A cysteine at the end of a helix, with an alanine in the loop just beyond it, marks the surface considered here. It belongs to the target, a ribosomal-protein-alanine N-acetyltransferase from an Acidobacteriota bacterium. The binder is a nanobody of 118 residues.

The target sequence: MRPATRADIPAMVALAKSSATAPQWSAAQYEQMLALPKQEECPGAAGGTPTSRSRHERGPGRFTRVAMVIEEGSVLQGFAVAREIDHEWELENIAVASSARRRGLGTHLLGEFLDFARRQGAKSVYLEVRESNRAARSLYVKCAFIESGHRKSYYSDPVEDAVLYRLDFP

The starting nanobody: QVQLQESGGGLVQPGGSLRLSCIASGRTDDISILGWFRQVPGKERTFVSGIFFVIDLTYYVNSVKGRFTISRDRAKNTVYLQMNSLKPEDTAVYYCAARILGETPFYWGQGTQVTVSS

A model of the two together, with the target as the first chain:
């Protein structure tokens, strides 16, 4: 697993499109996230002002973003995007190629991400997922996430509820 | 139900070593976390070391890092805590603890006493 670069963005967009349930971020949104030095706003899944990766220096509303990729050969097989505020990490996007998922690469990517977050001082990791995404929900439960809530009509295209999951590091 | 049985506690001199074992039975295929906590009389149980089973992630509280090693034997449904360079402040009752997939509470063993003194 390695940090994502601007060169990875076309493959990240394509991989997300092949997933019916993944957030569909534009290339421009990925570019803004990867260009963000320190962060300065909390736009959720939608775009925001570009900043480079950085740690929060002051109170709420500021965050650090990271993006990581897994490759086989020169072919991107998965990626994760997360943000951090005061030792609380949100996994904003995760996608894995369907053939790689069958080989367990989804568990591997999530495990590498959780280890990275823990080494960065994470106290918790949380995420939202489409209610119908049974494969992702099963993966999160296997990795010790606990269902922590529910949001009505959170997603669009199509409209769907979100299930919230949380992992607290002991 | 998950049942946990600890063993391997005892009396040891400072600088000595002990190896704790915890055998899990019942619902063992559903275990997501297995590890060790310890309790000094009059204080709350505190985390020592654990394994996230599916992602094979091990971790330790800072006070035992480099001295304690957690490991498992999948075939025997057993987790071990190798405790080296023991100090008097490691004296406590050590509890095996397990969390089941999709559940929040830990299941607890009965505890095993570790005493480090000359």
């Amino acid at each position: 697993m390695r940090p994502a670069t601007r060169a990875d963005i076309p493959a990240m967009v394509a991989l997300a499109k092949s997933s019916a349930t993944a957030p569909q971020w534009s290339a421009a949104q990925y570019e803004q996230m990867l260009a963000l030095p320190k962060q300065e706003e909390c736009p959720g899944a939608a775009g925001g002002t570009p900043t480079s990766r950085s740690r929060h220096e002051r109170g709420p509303g500021r965050f650090t973003r990271v993006a990581m990729v897994i490759e086989e050969g020169s072919v991107l097989q998965g990626f994760a995007v997360a943000r951090e505020i005061d030792h609380e990490w949100e996994l904003e996007n995760i996608a894995v190629a369907s053939s790689a998922r069958r080989r367990g690469l989804g568990t591997h990517l999530l495990g590498e991400f959780l280890d990275f977050a823990r080494r960065q001082g994470a106290k918790s990791v949380y995420l939202e997922v489409r209610e119908s995404n049974r494969a992702a929900r099963s993966l999160y439960v296997k990795c010790a996430f606990i269902e922590s809530g529910h949001r009505k009509s959170y997603y669009s295209d199509p409209v769907e509820d979100a299930v919230l999951y949380r992992l607290d590091f002991p | 139900q998950v049942q946990l049985q600890e063993s391997g506690g005892g009396l040891v001199q400072p600088g000595g070593s002990l190896r704790l074992s915890c055998i899990a039975s019942g619902r063992t295929d559903d275990i997501s976390i297995l590890g060790w906590f310890r309790q000094v009389p009059g204080k709350e149980r505190t985390f020592v070391s654990g394994i996230f089973f599916v992602i094979d992630l091990t971790y330790y509280v800072n006070s035992v890092k480099g001295r304690f090693t957690i490991s498992r034997d999948r075939a025997k449904n057993t987790v071990y805590l190798q405790m080296n360079s023991l100090k008097p402040e490691d004296t406590a009752v050590y509890y095996c603890a397990a969390r089941i997939l999709g559940e929040t509470p830990f299941y607890w063993g009965q505890g095993t006493q570790v005493t480090v003194s000359s």

Numbering runs sequentially along each chain and follows no antibody scheme. Every structure and outcome here comes from computational prediction, not from measurement. Each candidate is built from, and compared with, the incumbent, the best design so far.

The first candidate carries G102R and T104R in CDR3, and with them the modelled complex seems more tightly bound. The starting nanobody cannot be placed reliably on the target, whereas now R102 rests against the target's V141 and R104 against its I146. Both partners are hydrophobic, so the long arginine stems may matter more than their charges. Both substitutions are carried forward.

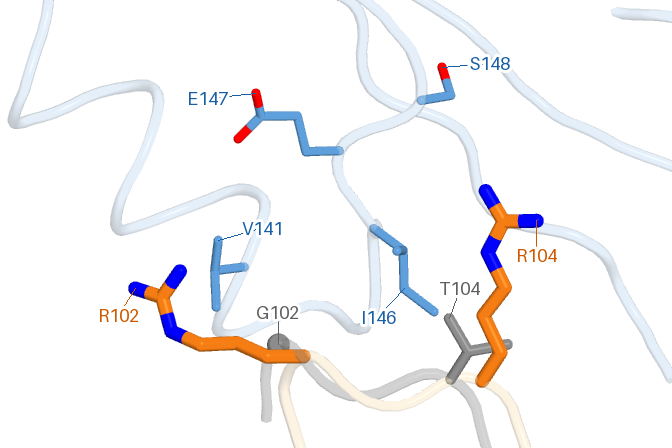
G102R and T104R near the target's V141 and I146, with old side chains in gray, new ones in orange and target residues in blue. Here and below, any dashes link polar atoms that lie close in one sampled model; only those that persist from model to model count as bonds in the text.

Assessed with I55N and L101D, the binder is predicted to underperform the incumbent by a wide margin. In the incumbent, I55 of CDR2 lies against the target's G111 and L114, and L101 of CDR3 meets its K142. The candidate has no dependable placement. Glycine leaves a helix surface open for a nonpolar side chain to cover, and asparagine may suit that role poorly, though L101D could share the blame.

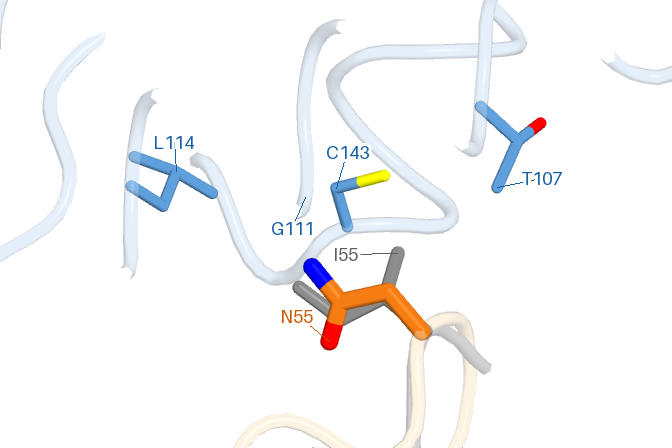
I55N, laid onto the incumbent's pose, beside the target's G111, L114 and C143.

If L57W and Y59N go ahead in CDR2, the incumbent is expected to remain by far the better binder. Its L57 touches the target's L114 and D115, while Y59 spreads across R118, F169 and P170. The candidate's position is uncertain. Tryptophan may crowd the helix, and asparagine lacks the broad ring that reached those neighbours.

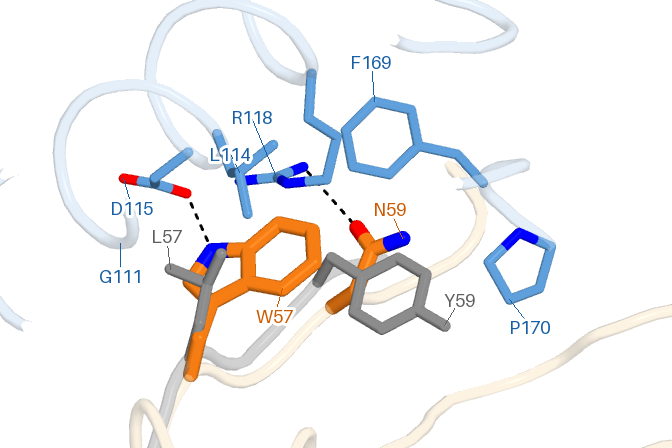
L57W and Y59N with the target's L114, D115, R118, F169 and P170.

Once V54D and R102L are in the sequence, predicted affinity is much lower. The incumbent's V54, in CDR2, leans on the target's K142, and R102 on V141. You might expect aspartate to pair with that lysine and leucine to suit that valine, yet no convincing complex emerges. One possibility is that pulling the aspartate away from water costs more than any pairing repays.

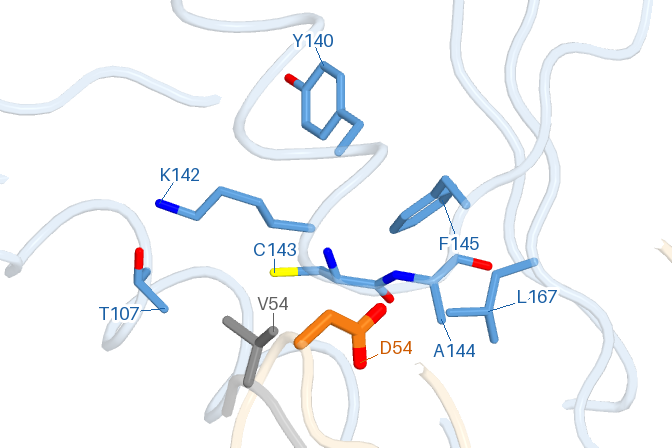
V54D, overlaid on the incumbent's pose, near the target's T107, K142 and C143.

Taken as a whole, the S32V, V54F and L101E variant is predicted to bind far more tightly than the incumbent. In CDR1, V32 keeps the serine's contact with the target's A144 and adds K142. F54 retains K142 and reaches on to T107 and L139. Position 101 shifts from the target's K142 to V141, and the binder's Y59 loses touch with F169. Broader nonpolar contact is a plausible explanation, although no single substitution can claim the credit. All three are kept.

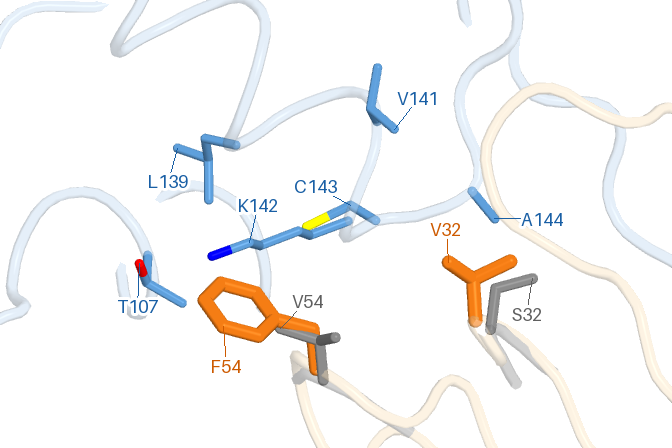
S32V and V54F among the target's T107, L139, K142 and A144.

Together, T58K in CDR2 and I100L in CDR3 are a predicted gain for binding. T58 only grazed the target's R118, and K58 has no lasting contact; nor does position 100, before or after. Elsewhere, the binder's F52 gains contact with the target's cysteine, C143, and its R99 forms a hydrogen bond to the target backbone at D168. The benefit may therefore be indirect, through the way the loops sit. This candidate becomes the incumbent.

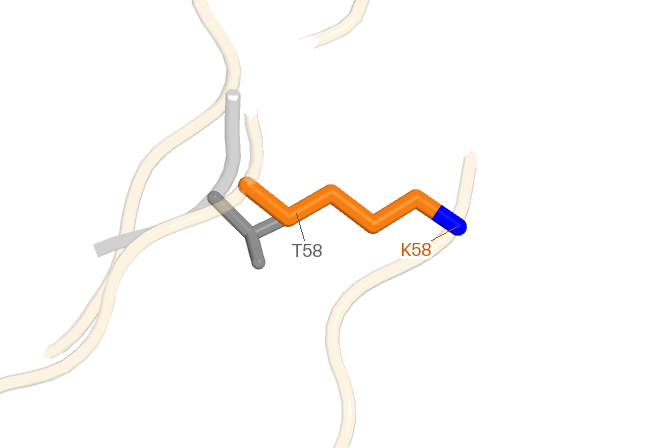
T58K, with no target residue near enough to be drawn.

With F52I, L57I and Y59K, all in CDR2, the modelled complex seems much more loosely bound. F52 covered the target's C143, A144, L167 and F169, of which I52 keeps C143 and L167. I57 holds the leucine's partners. K59 hydrogen-bonds to the backbone of the target's P170 but gives up R118, whose positive charge may repel it. The binder also loses the R99 hydrogen bond and the contact of its F106 with P170. Its K65 is no longer close to the like-charged R118, but that evidently does not compensate.

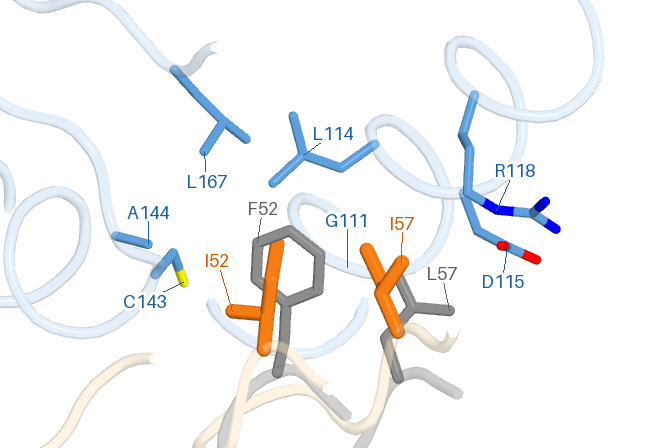
F52I and L57I beside the target's L114, D115, C143, A144 and L167.

Assessed with F54Y and Y59E, the binder falls far short of the incumbent in the prediction. It has no reliable pose to compare with F54 on the target's T107, L139 and K142, or Y59 on R118 and P170. The added hydroxyl at 54 may be awkward to bury. Glutamate at 59 could in principle pair with R118, but it sacrifices the ring's packing surface.

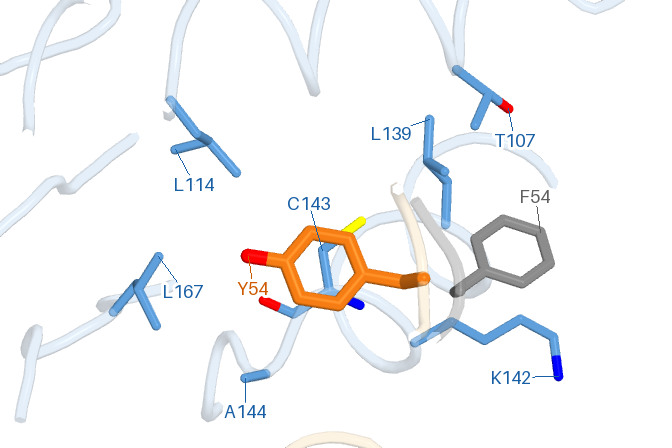
F54Y, set onto the incumbent's pose, near the target's T107, L139 and K142.

If F52L and I55V go ahead, the incumbent is expected to be roughly matched as a binder. Of the phenylalanine's target partners, L52 keeps only C143. V55 stays on G111 but lets go of C143, which the binder's F54 now touches. The R99 hydrogen bond and the F106 contact disappear again, so neither seems essential. Smaller hydrophobic residues appear tolerable in this combination, but the incumbent stays.

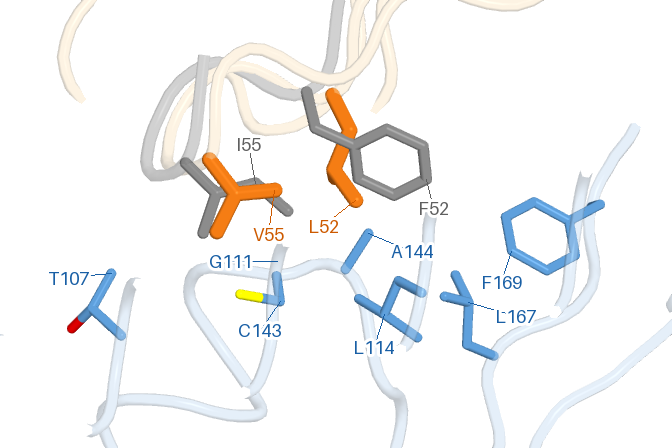
F52L and I55V with the target's G111, C143, A144, L167 and F169.

Once F52E and E103Q are in the sequence, computed affinity drops steeply, and the binder can no longer be placed with confidence. E103, in CDR3, only brushed the target's I146, whereas F52 sat among C143, A144, L167 and F169. Putting a carboxylate into that nonpolar patch is the likelier cause, though the pair does not separate the two effects.

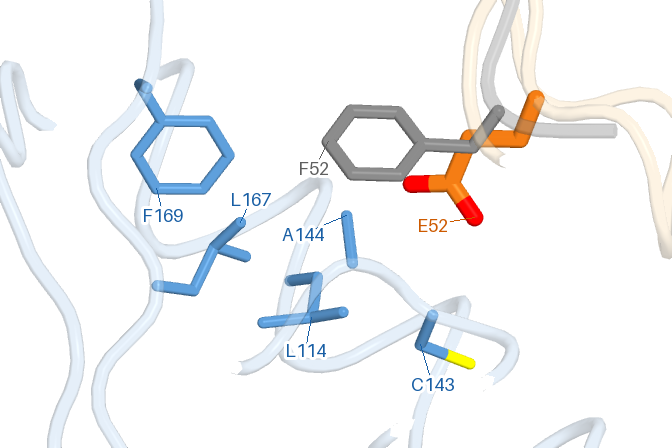
F52E, laid onto the incumbent's pose, among the target's C143, A144, L167 and F169.

The variant with F52I and P105D may well bind more tightly than the incumbent, according to the prediction. I52 holds the target's C143, A144 and L167 and releases F169, which the binder's Y59 regains. Position 105, in CDR3, has no steady contact as proline or aspartate. The binder's R99 moves its hydrogen bond from the backbone of D168 to that of A144 and also packs there, while F106 leaves P170. Removing proline may let CDR3 settle differently. Both substitutions are kept. Since F52I also appeared in a much poorer candidate, its companions evidently matter.

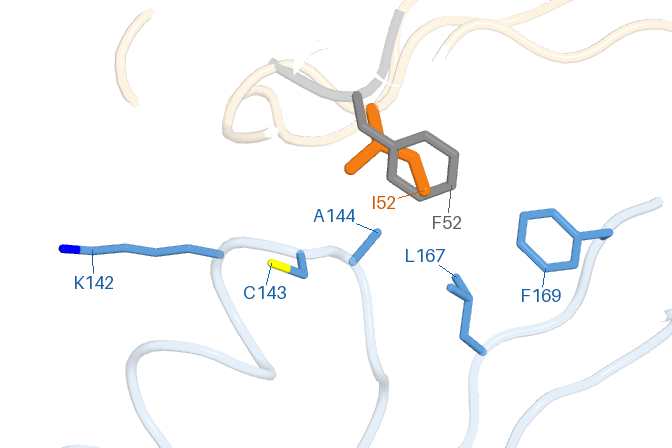
F52I beside the target's C143, A144, L167 and F169.

I52E with R99T is a large predicted loss for binding, and leaves no trustworthy pose. Glutamate again replaces a hydrophobic residue facing the target's C143, A144 and L167. Threonine is probably too short to stand in for R99, which bonds to the A144 backbone and lies along A144 and I146. Either change could be enough.

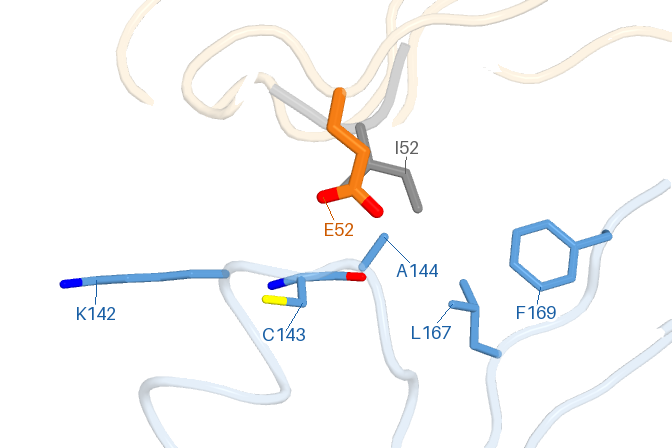
I52E, overlaid on the incumbent's pose, near the target's C143, A144 and L167.

With I52S, I55H and E103M, the modelled complex seems far more loosely bound, and its arrangement is uncertain. In the incumbent, I52 and I55 both touch the target's C143, with I55 also covering G111. Serine and histidine make that cover more polar, which probably matters more than changing E103, a residue that hardly reaches the target's I146.

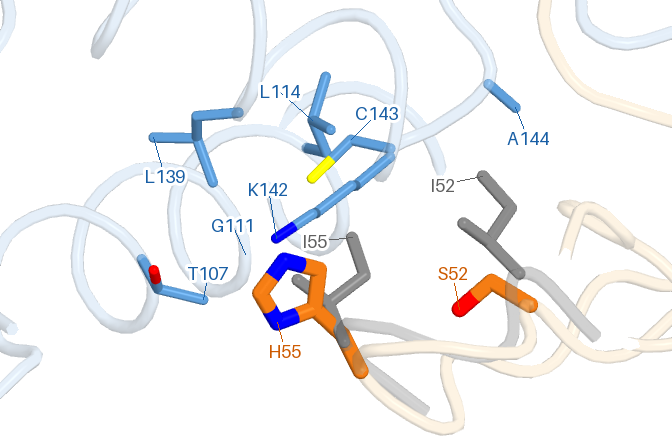
I52S and I55H, set onto the incumbent's pose, around the target's G111, C143 and A144.

Assessed with I55E and Y59W, the binder is predicted to underperform the incumbent badly. No clear binding position is found. Glutamate would bring a charge to where I55 meets the target's G111 and C143. Tryptophan keeps an aromatic face for R118 and F169 but is bulkier, and this pairing cannot tell us whether it would be tolerated alone.

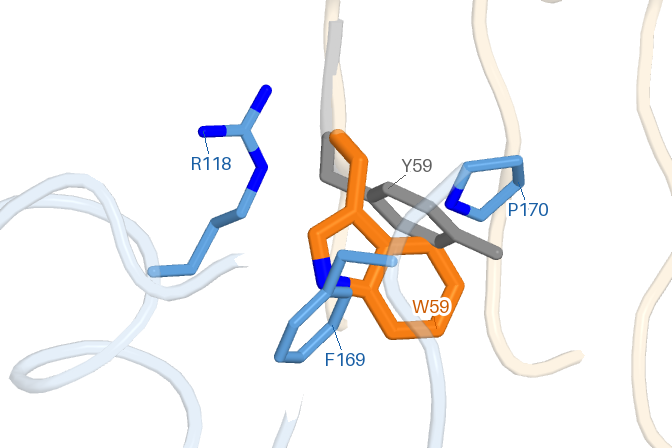
Y59W, laid onto the incumbent's pose, by the target's R118, F169 and P170.

If I55T and R99L go ahead, the incumbent is expected to be much the better binder. The candidate again lacks a reliable placement. Threonine is branched like the valine tolerated earlier at 55, but presents a hydroxyl to the target's G111 and C143. Leucine at 99 might still pack near I146, yet its side chain cannot hydrogen-bond to the A144 backbone.

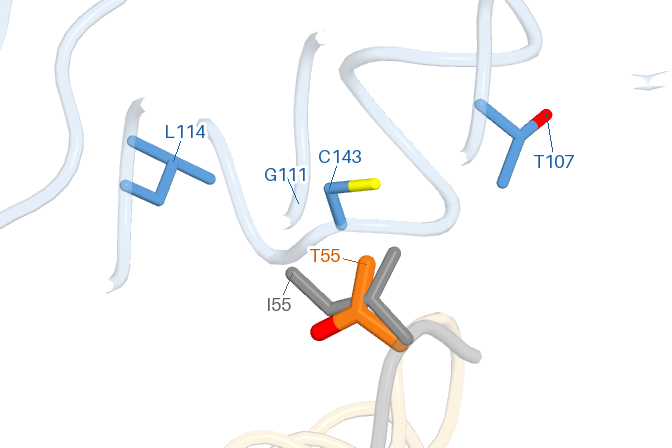
I55T, overlaid on the incumbent's pose, beside the target's G111, L114 and C143.

Once F54V and I55A are in the sequence, predicted affinity is lower. V54 keeps the target's T107 and K142 and picks up C143, but no longer reaches L139. A55 merely skims T107, G111 and C143. The binder's I52 also loses L167, and R99 stops packing against A144. Staying nonpolar may be what preserves the pose, while the smaller side chains seem to fill the site less well.

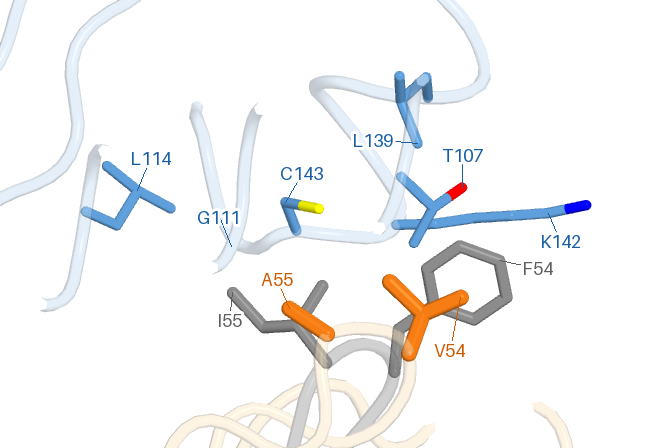
F54V and I55A with the target's T107, G111, L139, K142 and C143.

Taken as a whole, the F54I, R99K and E101Y variant is predicted to bind much less tightly than the incumbent. Like valine, I54 trades the target's L139 for C143. K99 keeps the positive charge but none of the arginine's contacts with A144 and I146, which suggests that reach and hydrogen-bonding geometry matter here. Y101 adds the target's K142 to V141, while the binder's I52 loses L167. The incumbent is retained.

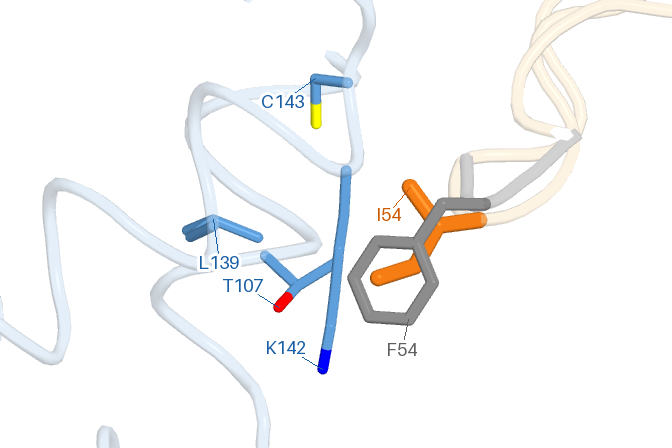
F54I near the target's T107, L139, K142 and C143.

The best design overall is the one that took up F52I and P105D. It also carries S32V, V54F, T58K, I100L, L101E, G102R and T104R, has a confidently modelled interface, and is predicted to bind far better than the starting nanobody.

Its sequence: QVQLQESGGGLVQPGGSLRLSCIASGRTDDIVILGWFRQVPGKERTFVSGIIFFIDLKYYVNSVKGRFTISRDRAKNTVYLQMNSLKPEDTAVYYCAARLERERDFYWGQGTQVTVSS

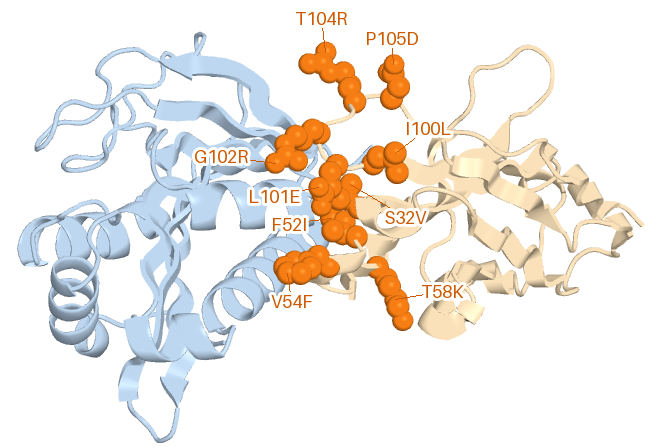
The whole final complex, with the target in pale blue, the binder in pale orange and side chains that differ from the start as orange spheres.

For this target, the predictions favor a hydrophobic CDR2 covering C143, A144 and the neighbouring helix surfaces. Binder position 52 accepts isoleucine, phenylalanine or leucine, depending on its companions. Position 54 does best with phenylalanine, the only residue seen there to reach the target's L139, and position 55 suits isoleucine or valine over G111. The binder's L57 and Y59 extend the interface across the target's L114, D115, R118 and F169. Around them, its V32 and I33 meet A144, and framework residue F47 meets P170. In CDR3, the favored design has arginine at 99, bonded to the target's A144 backbone, and the long side chains of E101 and R102 against V141.

The predictions disfavor polar or charged residues at binder positions 52, 54 and 55, shrinking 54 and 55 together, and replacing Y59 or R99. Because every candidate combines substitutions, these preferences are inferences, firmest where the pattern repeats: keep the surface facing the cysteine nonpolar and well filled.